# Fitting a helical minibinder to NusG

A phenylalanine on a surface helix, next to a tryptophan, is the most distinctive residue of the site considered here. The target is the transcription termination/antitermination protein NusG from an Acholeplasmataceae bacterium, and the binder is an 86-residue helical minibinder. All structures and binding effects that follow are computed, and none is measured.

Target sequence: MFAEEKKEVLDFSAEGIKAEKLGDKSWYVVNTYSTHEKRVAENLKKRVESMNLQNLVFRIIVAEQEVPVMKDGQPTGKMRMKNLYPGYVFVEMIMTDYAWFVVRNTPGVTGFVGSSGKGTKPFPIPREQVEPVLKMD

Starting binder sequence: QLTEEEIEEYKTYFEGFSKMSEEEQEKFLKEMLEMIKYYSKYIKKEKAKGSKKVTEKDVENLKQKKKEYKVLKKFYKLLKKLREQQ

Predicted structure:
């Protein structure tokens, strides 16, 4: 497995004291419009900061891997980033009505994975399904 | 002009939106509209190029976002009226 760092857009997990007042944090996935994963993660980070949501949204991950740029089947010596999970951004958060609304309406987010899409909150993703992304640290 | 069906379907939206200040609500609606315009142009441009980057799900999601915007704007107008009464 490739060890990539460009995956942590936001990490407030060390502030767990605030989380205990609002519920349990879990992992969720949001879908994005095609090719907009990094832009969405940055938009979400900005929203968390500007709206002071650090007690609700803790980690935002886009899973990318550095790969060599190839030309005529040979490495050029340059590198680029490849998205391993196109259309997905991983979010560790407490699922409240407010957090759901803010995250879901962040520019470029199309919805949560595992939601009916009619204003229902998604179920969290089991940690073992997120572990491959987390281990890419 | 919110229908009973819209009220029930969008209840979670209304609850989340209501926790924002009026200033934040206005900004959110403006940003929603701007992003709808942006993604409408993005989808149109990519399809004109013959690109396969845009999926049918992207198109459906944009249509759904437009519906959400319209409903939320109706709700905002109602909230504004209630605030002006007192």
């Amino acid at each position: 497995m490739f060890a990539e760092e460009k995956k942590e857009v936001l990490d407030f997990s060390a502030e767990g004291i605030k989380a205990e007042k609002l519920g349990d944090k879990s992992w969720y996935v949001v879908n994005t419009y095609s090719t907009h994963e990094k832009r969405v993660a940055e938009n979400l980070k900005k929203r968390v900061e500007s709206m002071n949501l650090q007690n609700l949204v803790f980690r935002i991950i886009v899973a990318e891997q550095e790969v060599p740029v190839m030309k005529d089947g040979q490495p050029t010596g340059k590198m680029r980033m490849k998205n391993l999970y196109p259309g997905y951004v991983f979010v560790e958060m407490i699922m409240t009505d407010y957090a759901w609304f803010v995250v879901r309406n962040t520019p470029g987010v199309t919805g949560f994975v595992g939601s009916s899409g009619k204003g229902t909150k998604p179920f969290p993703i089991p940690r073992e399904q997120v572990e491959p992304v987390l281990k890419m640290d | 002009q919110l229908t009973e069906e819209e009220i029930e379907e969008y209840k979670t939206y209304f609850e989340g939106f209501s926790k924002m200040s009026e200033e934040e609500q206005e900004k959110f609606l403006k940003e929603m509209l701007e992003m709808i315009k942006y993604y409408s142009k993005y989808i149109k441009k990519e399809k004109a190029k013959g690109s396969k980057k845009v999926t049918e799900k992207d198109v459906e999601n944009l249509k759904q976002k437009k519906k959400e915007y319209k409903v939320l704007k109706k709700f905002y107008k109602l909230l504004k009226k209630l605030r002006e009464q007192q």

That phenylalanine is the target's Phe101, which forms an aromatic patch with Tyr98 and Trp100. Binder helix 1 lies over the patch, helix 2 passes the target's Pro107 and His36, and helix 3 meets its Tyr33, Ser34 and Thr110. Each design makes one mutation in the parent sequence, meaning the best binder so far, and is compared with it.

## Helix 1 at Tyr98 and Trp100

The first design mutates binder Lys19, which packs on the target's Tyr98, to Gln. There is reason to expect that this makes binding stronger. Gln19 packs on the same ring, so the contacts do not explain the gain, although a fairly long side chain may suit this spot better without a positive charge. Gln19 enters the parent sequence.

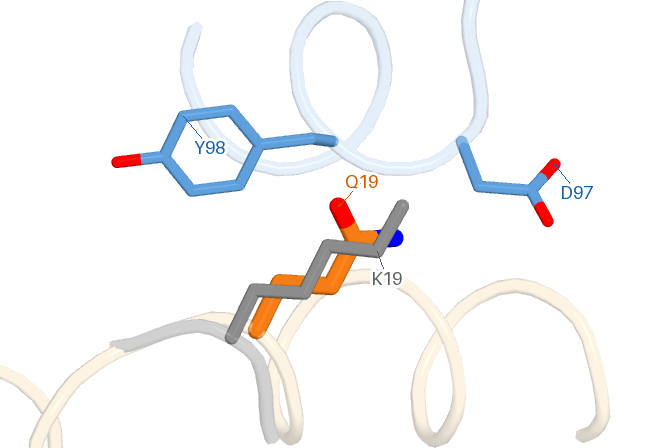
Lys19 to Gln beside Asp97 and Tyr98, with the old side chain in gray, the new one in orange and target residues in blue. Only one of the repeated predictions is pictured each time, with dashes for its possible hydrogen bonds; the text follows the consensus of the predictions, so the two can differ.

Binder Thr12, also in helix 1, packs on the target's Trp100 and Gly119 and hydrogen bonds to the Gly119 backbone. Carrying Thr12 to Leu, the binder is predicted to bind better than the parent sequence. Leucine gives up the hydrogen bond but keeps both packing partners and also reaches Asp97, Thr120 and Lys121. More nonpolar surface beside the tryptophan probably outweighs the lost bond. Leu12 is carried forward.

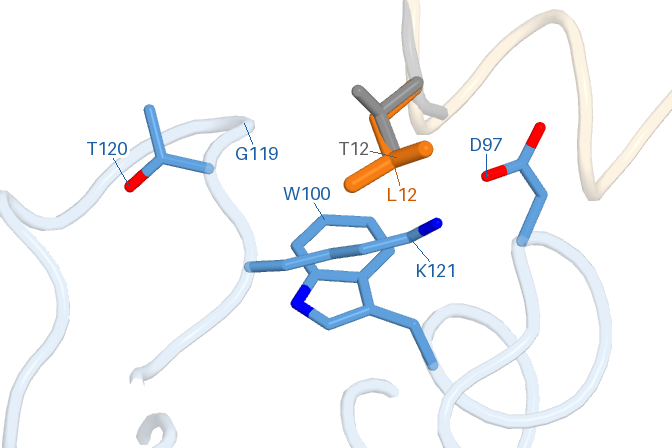
Thr12 to Leu among the target's Asp97, Trp100, Gly119, Thr120 and Lys121.

The next mutation is Tyr13 to Phe. The binder's tyrosine packs on the target's Trp100 and Phe101 and hydrogen bonds to Arg104. Think of this mutation as a large downgrade to predicted binding. The model no longer places the binder with confidence, so no new contacts can be read from it. Since only a hydroxyl group is removed, a polar partner for Arg104 may matter here. Tyr13 stays.

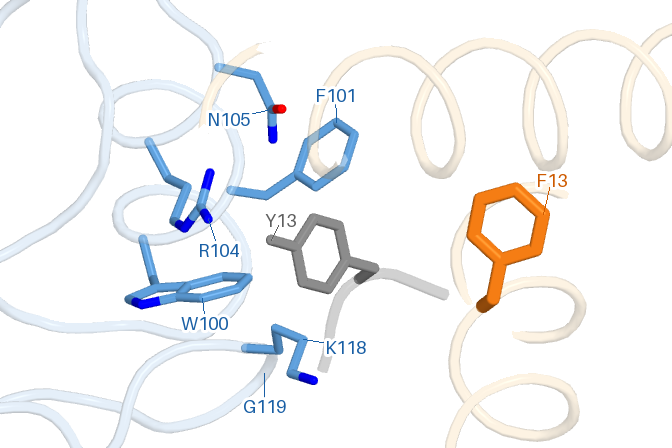
Tyr13 to Phe, laid onto the parent's pose, near the target's Trp100, Phe101 and Arg104.

## Lys118 and the aromatic patch

In helix 3, binder Gln64 rests against the target's Lys118. What Gln64 to Tyr produces is much weaker predicted binding. Here too the binder's position becomes uncertain. A rigid ring might fit poorly where a flexible amide lay, but there is no reliable structure to support that idea. The parent keeps Gln64.

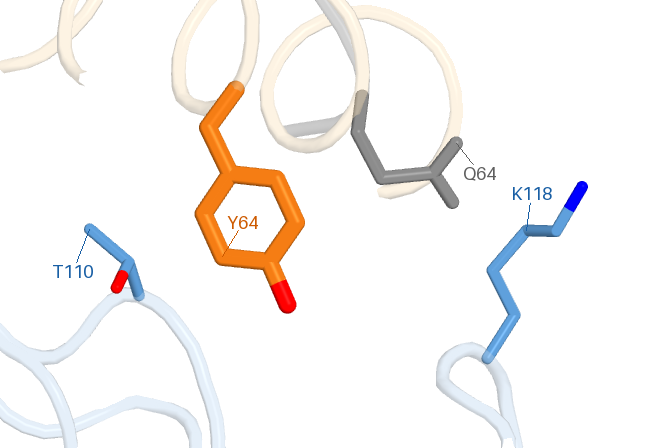
Gln64 to Tyr, laid onto the parent's pose, with the target's Thr110 and Lys118.

Binder Gln19, which packs on the target's Tyr98, is next mutated to Asp. The result is likely a poorer binder than the parent sequence. Asp19 still touches Tyr98. Elsewhere, binder Tyr38 gains packing on the target's His36 and Arg39, while binder Leu12 loses Lys121 and binder Glu31 loses Pro107. Aspartate is shorter than glutamine and may hold its charge too close in to lie comfortably against the ring. Gln19 is retained.

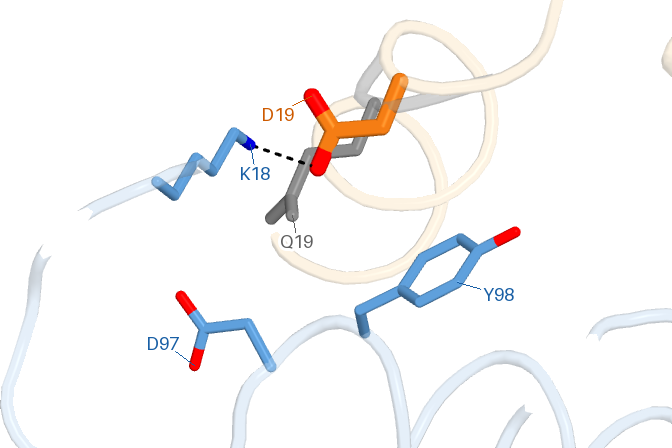
Gln19 to Asp near the target's Lys18, Asp97 and Tyr98.

Binder Phe17 in helix 1 packs against the target's Phe101, and this design mutates Phe17 to Lys. There is reason to expect that binding becomes far weaker. Lys17 finds no lasting contact with the target. The binder also loses the packing of its Met20 on Tyr98 and its Glu31 on Pro107, along with the hydrogen bond from its Lys65 to Asn105. A flexible, charged side chain is probably a poor cover for a nonpolar ring, and the disturbance seems to spread. Phe17 stays.

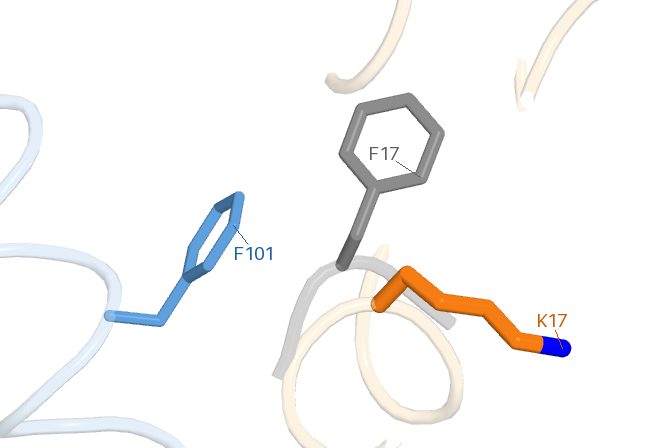
Phe17 to Lys opposite the target's Phe101.

Binder Leu12 touches the target's Asp97, Trp100 and the stretch from Gly119 to Lys121. With Leu12 to Trp, the binder is expected to bind less well than the parent sequence. Trp12 keeps these partners except Asp97. Taken with the threonine result, this suggests a space that rewards a medium-sized nonpolar side chain but accommodates a broad, flat ring less well. Leu12 remains.

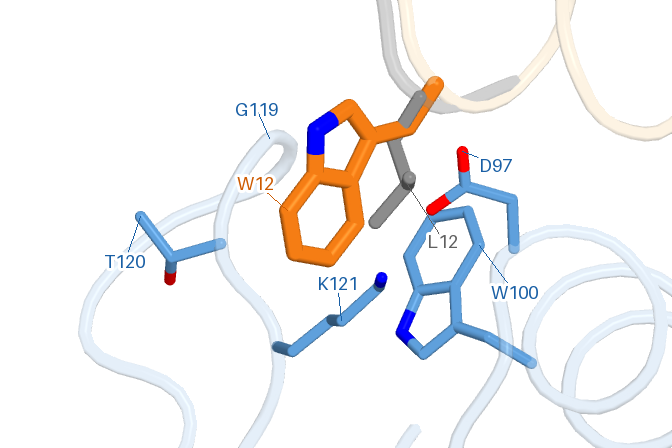
Leu12 to Trp among the target's Asp97, Trp100, Gly119, Thr120 and Lys121.

Another design mutates Tyr13 to Glu, replacing the binder residue that packs on the target's Trp100 and Phe101 and hydrogen bonds to Arg104. Think of it as roughly neutral for predicted binding. Glu13 still packs on both rings and forms a salt bridge with Arg104. Tyrosine and glutamate can each offer the arginine an oxygen, whereas phenylalanine cannot, so that ability may count for more than aromatic character. With no clear gain, the parent keeps Tyr13.

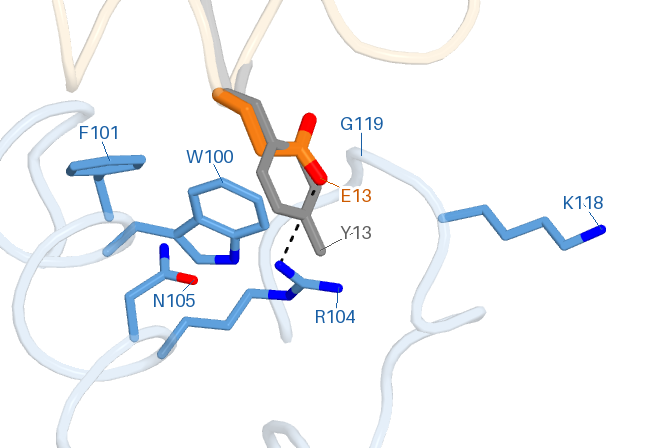
Tyr13 to Glu near the target's Trp100, Phe101 and Arg104.

## The loop from Pro107 to Thr110

In helix 2, binder Met35 packs on the target's Pro107. What Met35 to Glu produces, according to the calculation, is tighter binding. Glu35 preserves the proline contact and adds a hydrogen bond to the backbone of the target's Gly108. Binder Tyr38 gains packing on His36 and Arg39, while binder Leu12 loses Thr120 and Lys121 and binder Met20 loses Tyr98. Loops often leave backbone NH groups exposed, and a carboxylate that accepts a hydrogen bond from one is a plausible source of the gain. Glu35 joins the parent sequence.

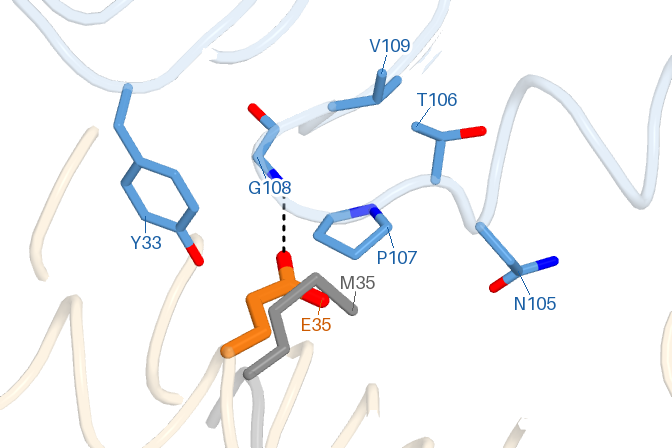
Met35 to Glu beside the target's Thr106, Pro107, Gly108 and Val109.

Binder Asn61 in helix 3 packs on the target's Tyr33 and Thr110. Asn61 to Leu gives what is likely a poorer binder than the parent sequence. Leu61 touches Thr110 but not Tyr33. Hydrogen bonds also disappear between binder Tyr42 and target Thr35, and between binder Asp58 and the target's Ser34 backbone. The branched, nonpolar side chain may unsettle this polar part of the interface. Asn61 is kept.

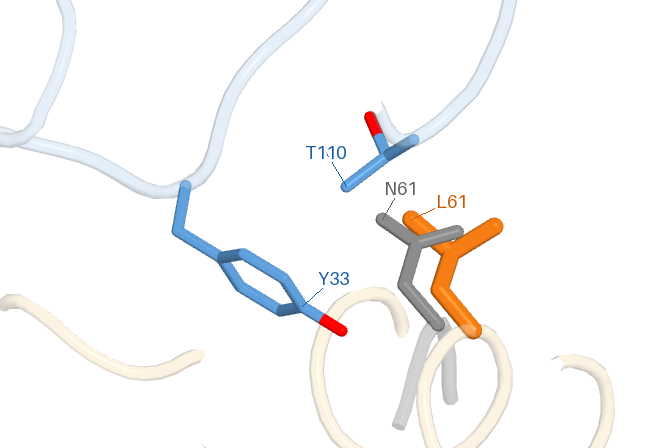
Asn61 to Leu with the target's Tyr33 and Thr110.

Asn61 to Asp alters the same binder residue, against the target's Tyr33 and Thr110. There is reason to expect binding that is neither stronger nor weaker. Asp61 retains both contacts and hydrogen bonds to Thr110. Its nearly identical shape probably preserves the fit, while the new bond may only repay the cost of drawing a charge out of water. The parent sequence is unchanged.

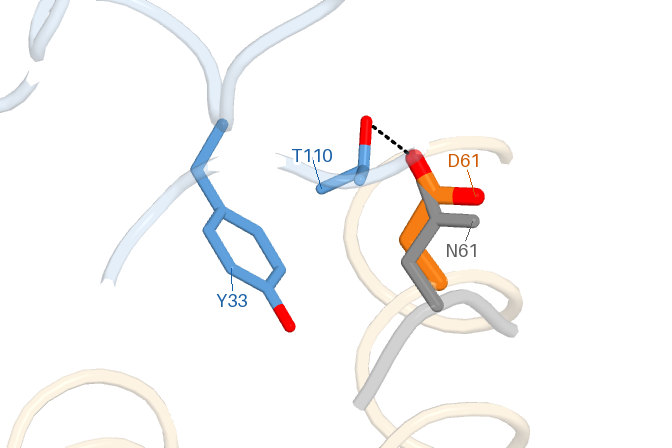
Asn61 to Asp with the target's Tyr33 and Thr110.

Binder Glu35 packs on the target's Pro107 and hydrogen bonds to the Gly108 backbone. Carrying Glu35 to Asp, the binder is predicted to bind much like the parent sequence. The shorter acid makes the same contacts. Elsewhere, binder Tyr13 regains its hydrogen bond to Arg104, absent from this parent's model, and binder Gln64 packs on and hydrogen bonds to Lys118. The carboxylate appears to matter more than the exact chain length. Glu35 stays.

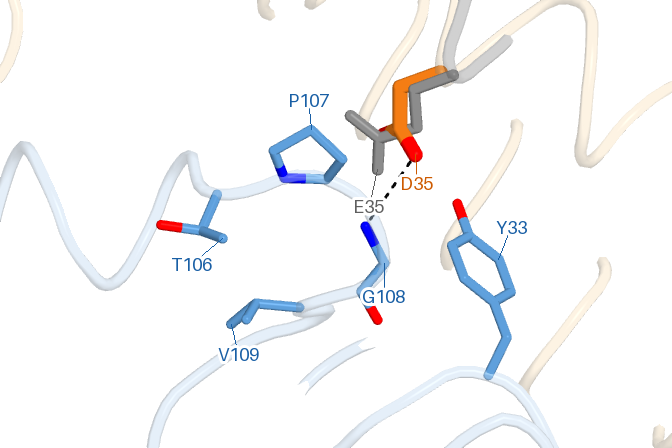
Glu35 to Asp beside the target's Thr106, Pro107, Gly108 and Val109.

## Ser34 and the rim of the interface

Binder Asp58 in helix 3 packs on the target's Tyr33 and Ser34 and hydrogen bonds to both the side chain and the backbone of that serine. Think of Asp58 to Gln as a major downgrade to expected binding. Gln58 still touches Tyr33, but it leaves Ser34 and bonds to the Thr32 backbone instead. Binder Tyr42 loses its hydrogen bonds to Ser34 and Thr35, and the binder's Lys53 backbone loses its bond to Ser34, although binder Tyr38 gains one to Arg39. The short carboxylate probably anchors a network that a longer, neutral amide cannot hold together. Asp58 is retained.

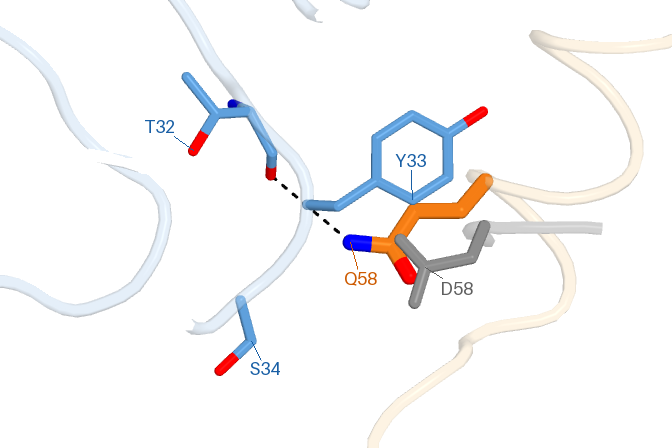
Asp58 to Gln at the target's Thr32, Tyr33 and Ser34.

Binder Lys67, further along helix 3, lies near the like charge of the target's Lys118. What Lys67 to Tyr produces is essentially unaltered predicted binding. Tyr67 makes no persistent contact with the target. The repulsion it removes may be small to begin with, since water screens exposed charges well. The parent keeps Lys67.

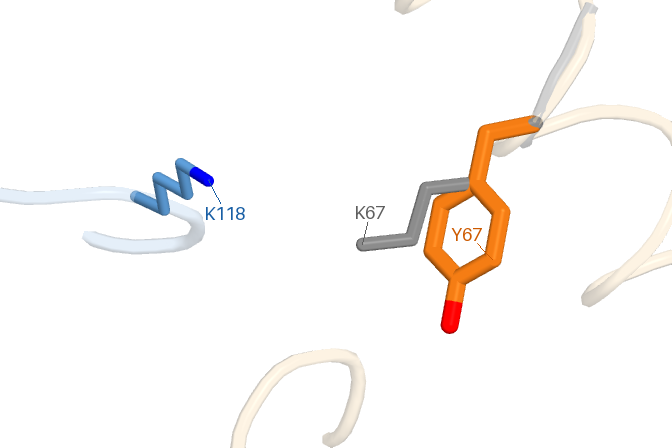
Lys67 to Tyr near the target's Lys118.

Binder Asn61, packed on the target's Tyr33 and Thr110, is now mutated to Arg. This is likely a poorer binder than the parent sequence. Arg61 packs on the target's Asn31 and Thr110 and hydrogen bonds to Thr110, and binder Tyr13 recovers its bond to Arg104, but position 61 no longer touches Tyr33. Leucine also loses Tyr33, whereas aspartate keeps it, which suggests that a compact polar residue touching both Tyr33 and Thr110 fits best. Asn61 stays.

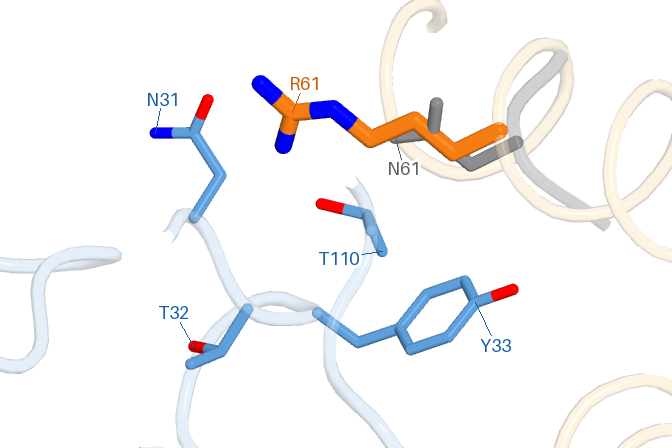
Asn61 to Arg among the target's Asn31, Thr32, Tyr33 and Thr110.

Gln19 to Glu changes the binder residue that packs on the target's Tyr98. There is reason to expect about the same binding as before. Glu19 packs on Tyr98 too. Negative charge alone is therefore unlikely to explain the aspartate result, and side-chain length is the more plausible difference, though the two acids are tested in slightly different parents. Gln19 remains.

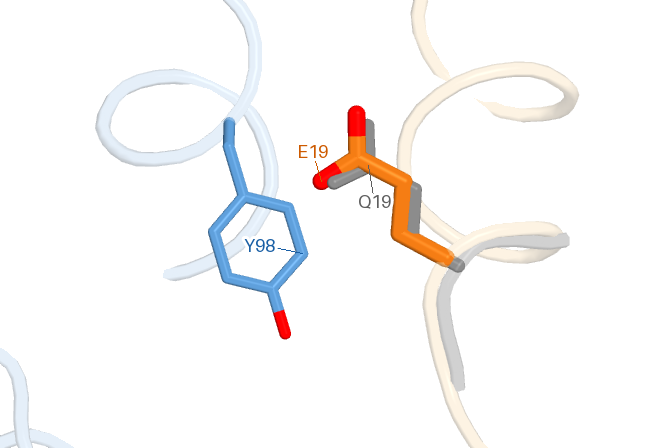
Gln19 to Glu beside the target's Tyr98.

## What the NusG surface favors

The best design combines Thr12 to Leu, Lys19 to Gln and Met35 to Glu. It is predicted to bind far better than the starting sequence, and its interface is modelled with confidence.

Final binder sequence: QLTEEEIEEYKLYFEGFSQMSEEEQEKFLKEMLEEIKYYSKYIKKEKAKGSKKVTEKDVENLKQKKKEYKVLKKFYKLLKKLREQQ

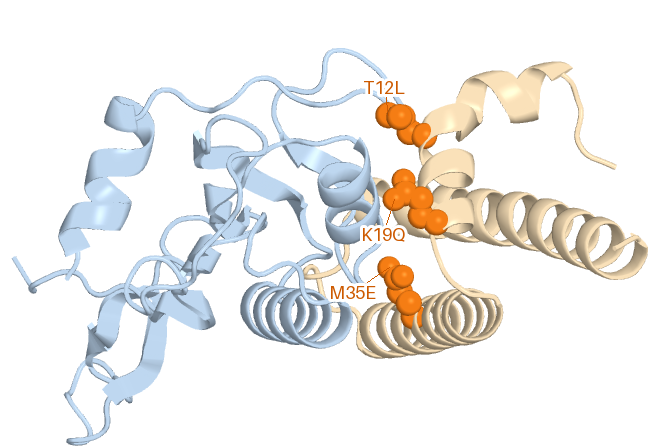
The whole final complex, with the target in pale blue, the binder in pale orange and side chains that differ from the start as orange spheres.

At the target's aromatic patch, the predictions favor nonpolar cover of the right size: leucine at binder position 12 against Trp100, and phenylalanine at 17 against Phe101. Binder Met20 and Phe28 also pack on Phe101 but are untested. Position 13 accepts tyrosine or glutamate, perhaps because both can pair with Arg104, although the final model lacks that hydrogen bond. Position 19, on Tyr98, suits glutamine or glutamate.

At the target's loops, the predictions favor well-placed polar groups: either acid at binder position 35 for the Gly108 backbone, aspartate at 58 for Ser34, and asparagine or aspartate at 61 for Tyr33 and Thr110. Replacing the lysine at 67 with tyrosine makes little difference.

The largest predicted losses come from phenylalanine at binder position 13, lysine at 17, glutamine at 58 and tyrosine at 64. The predictions also advise against tryptophan at 12, aspartate or the original lysine at 19, and leucine or arginine at 61.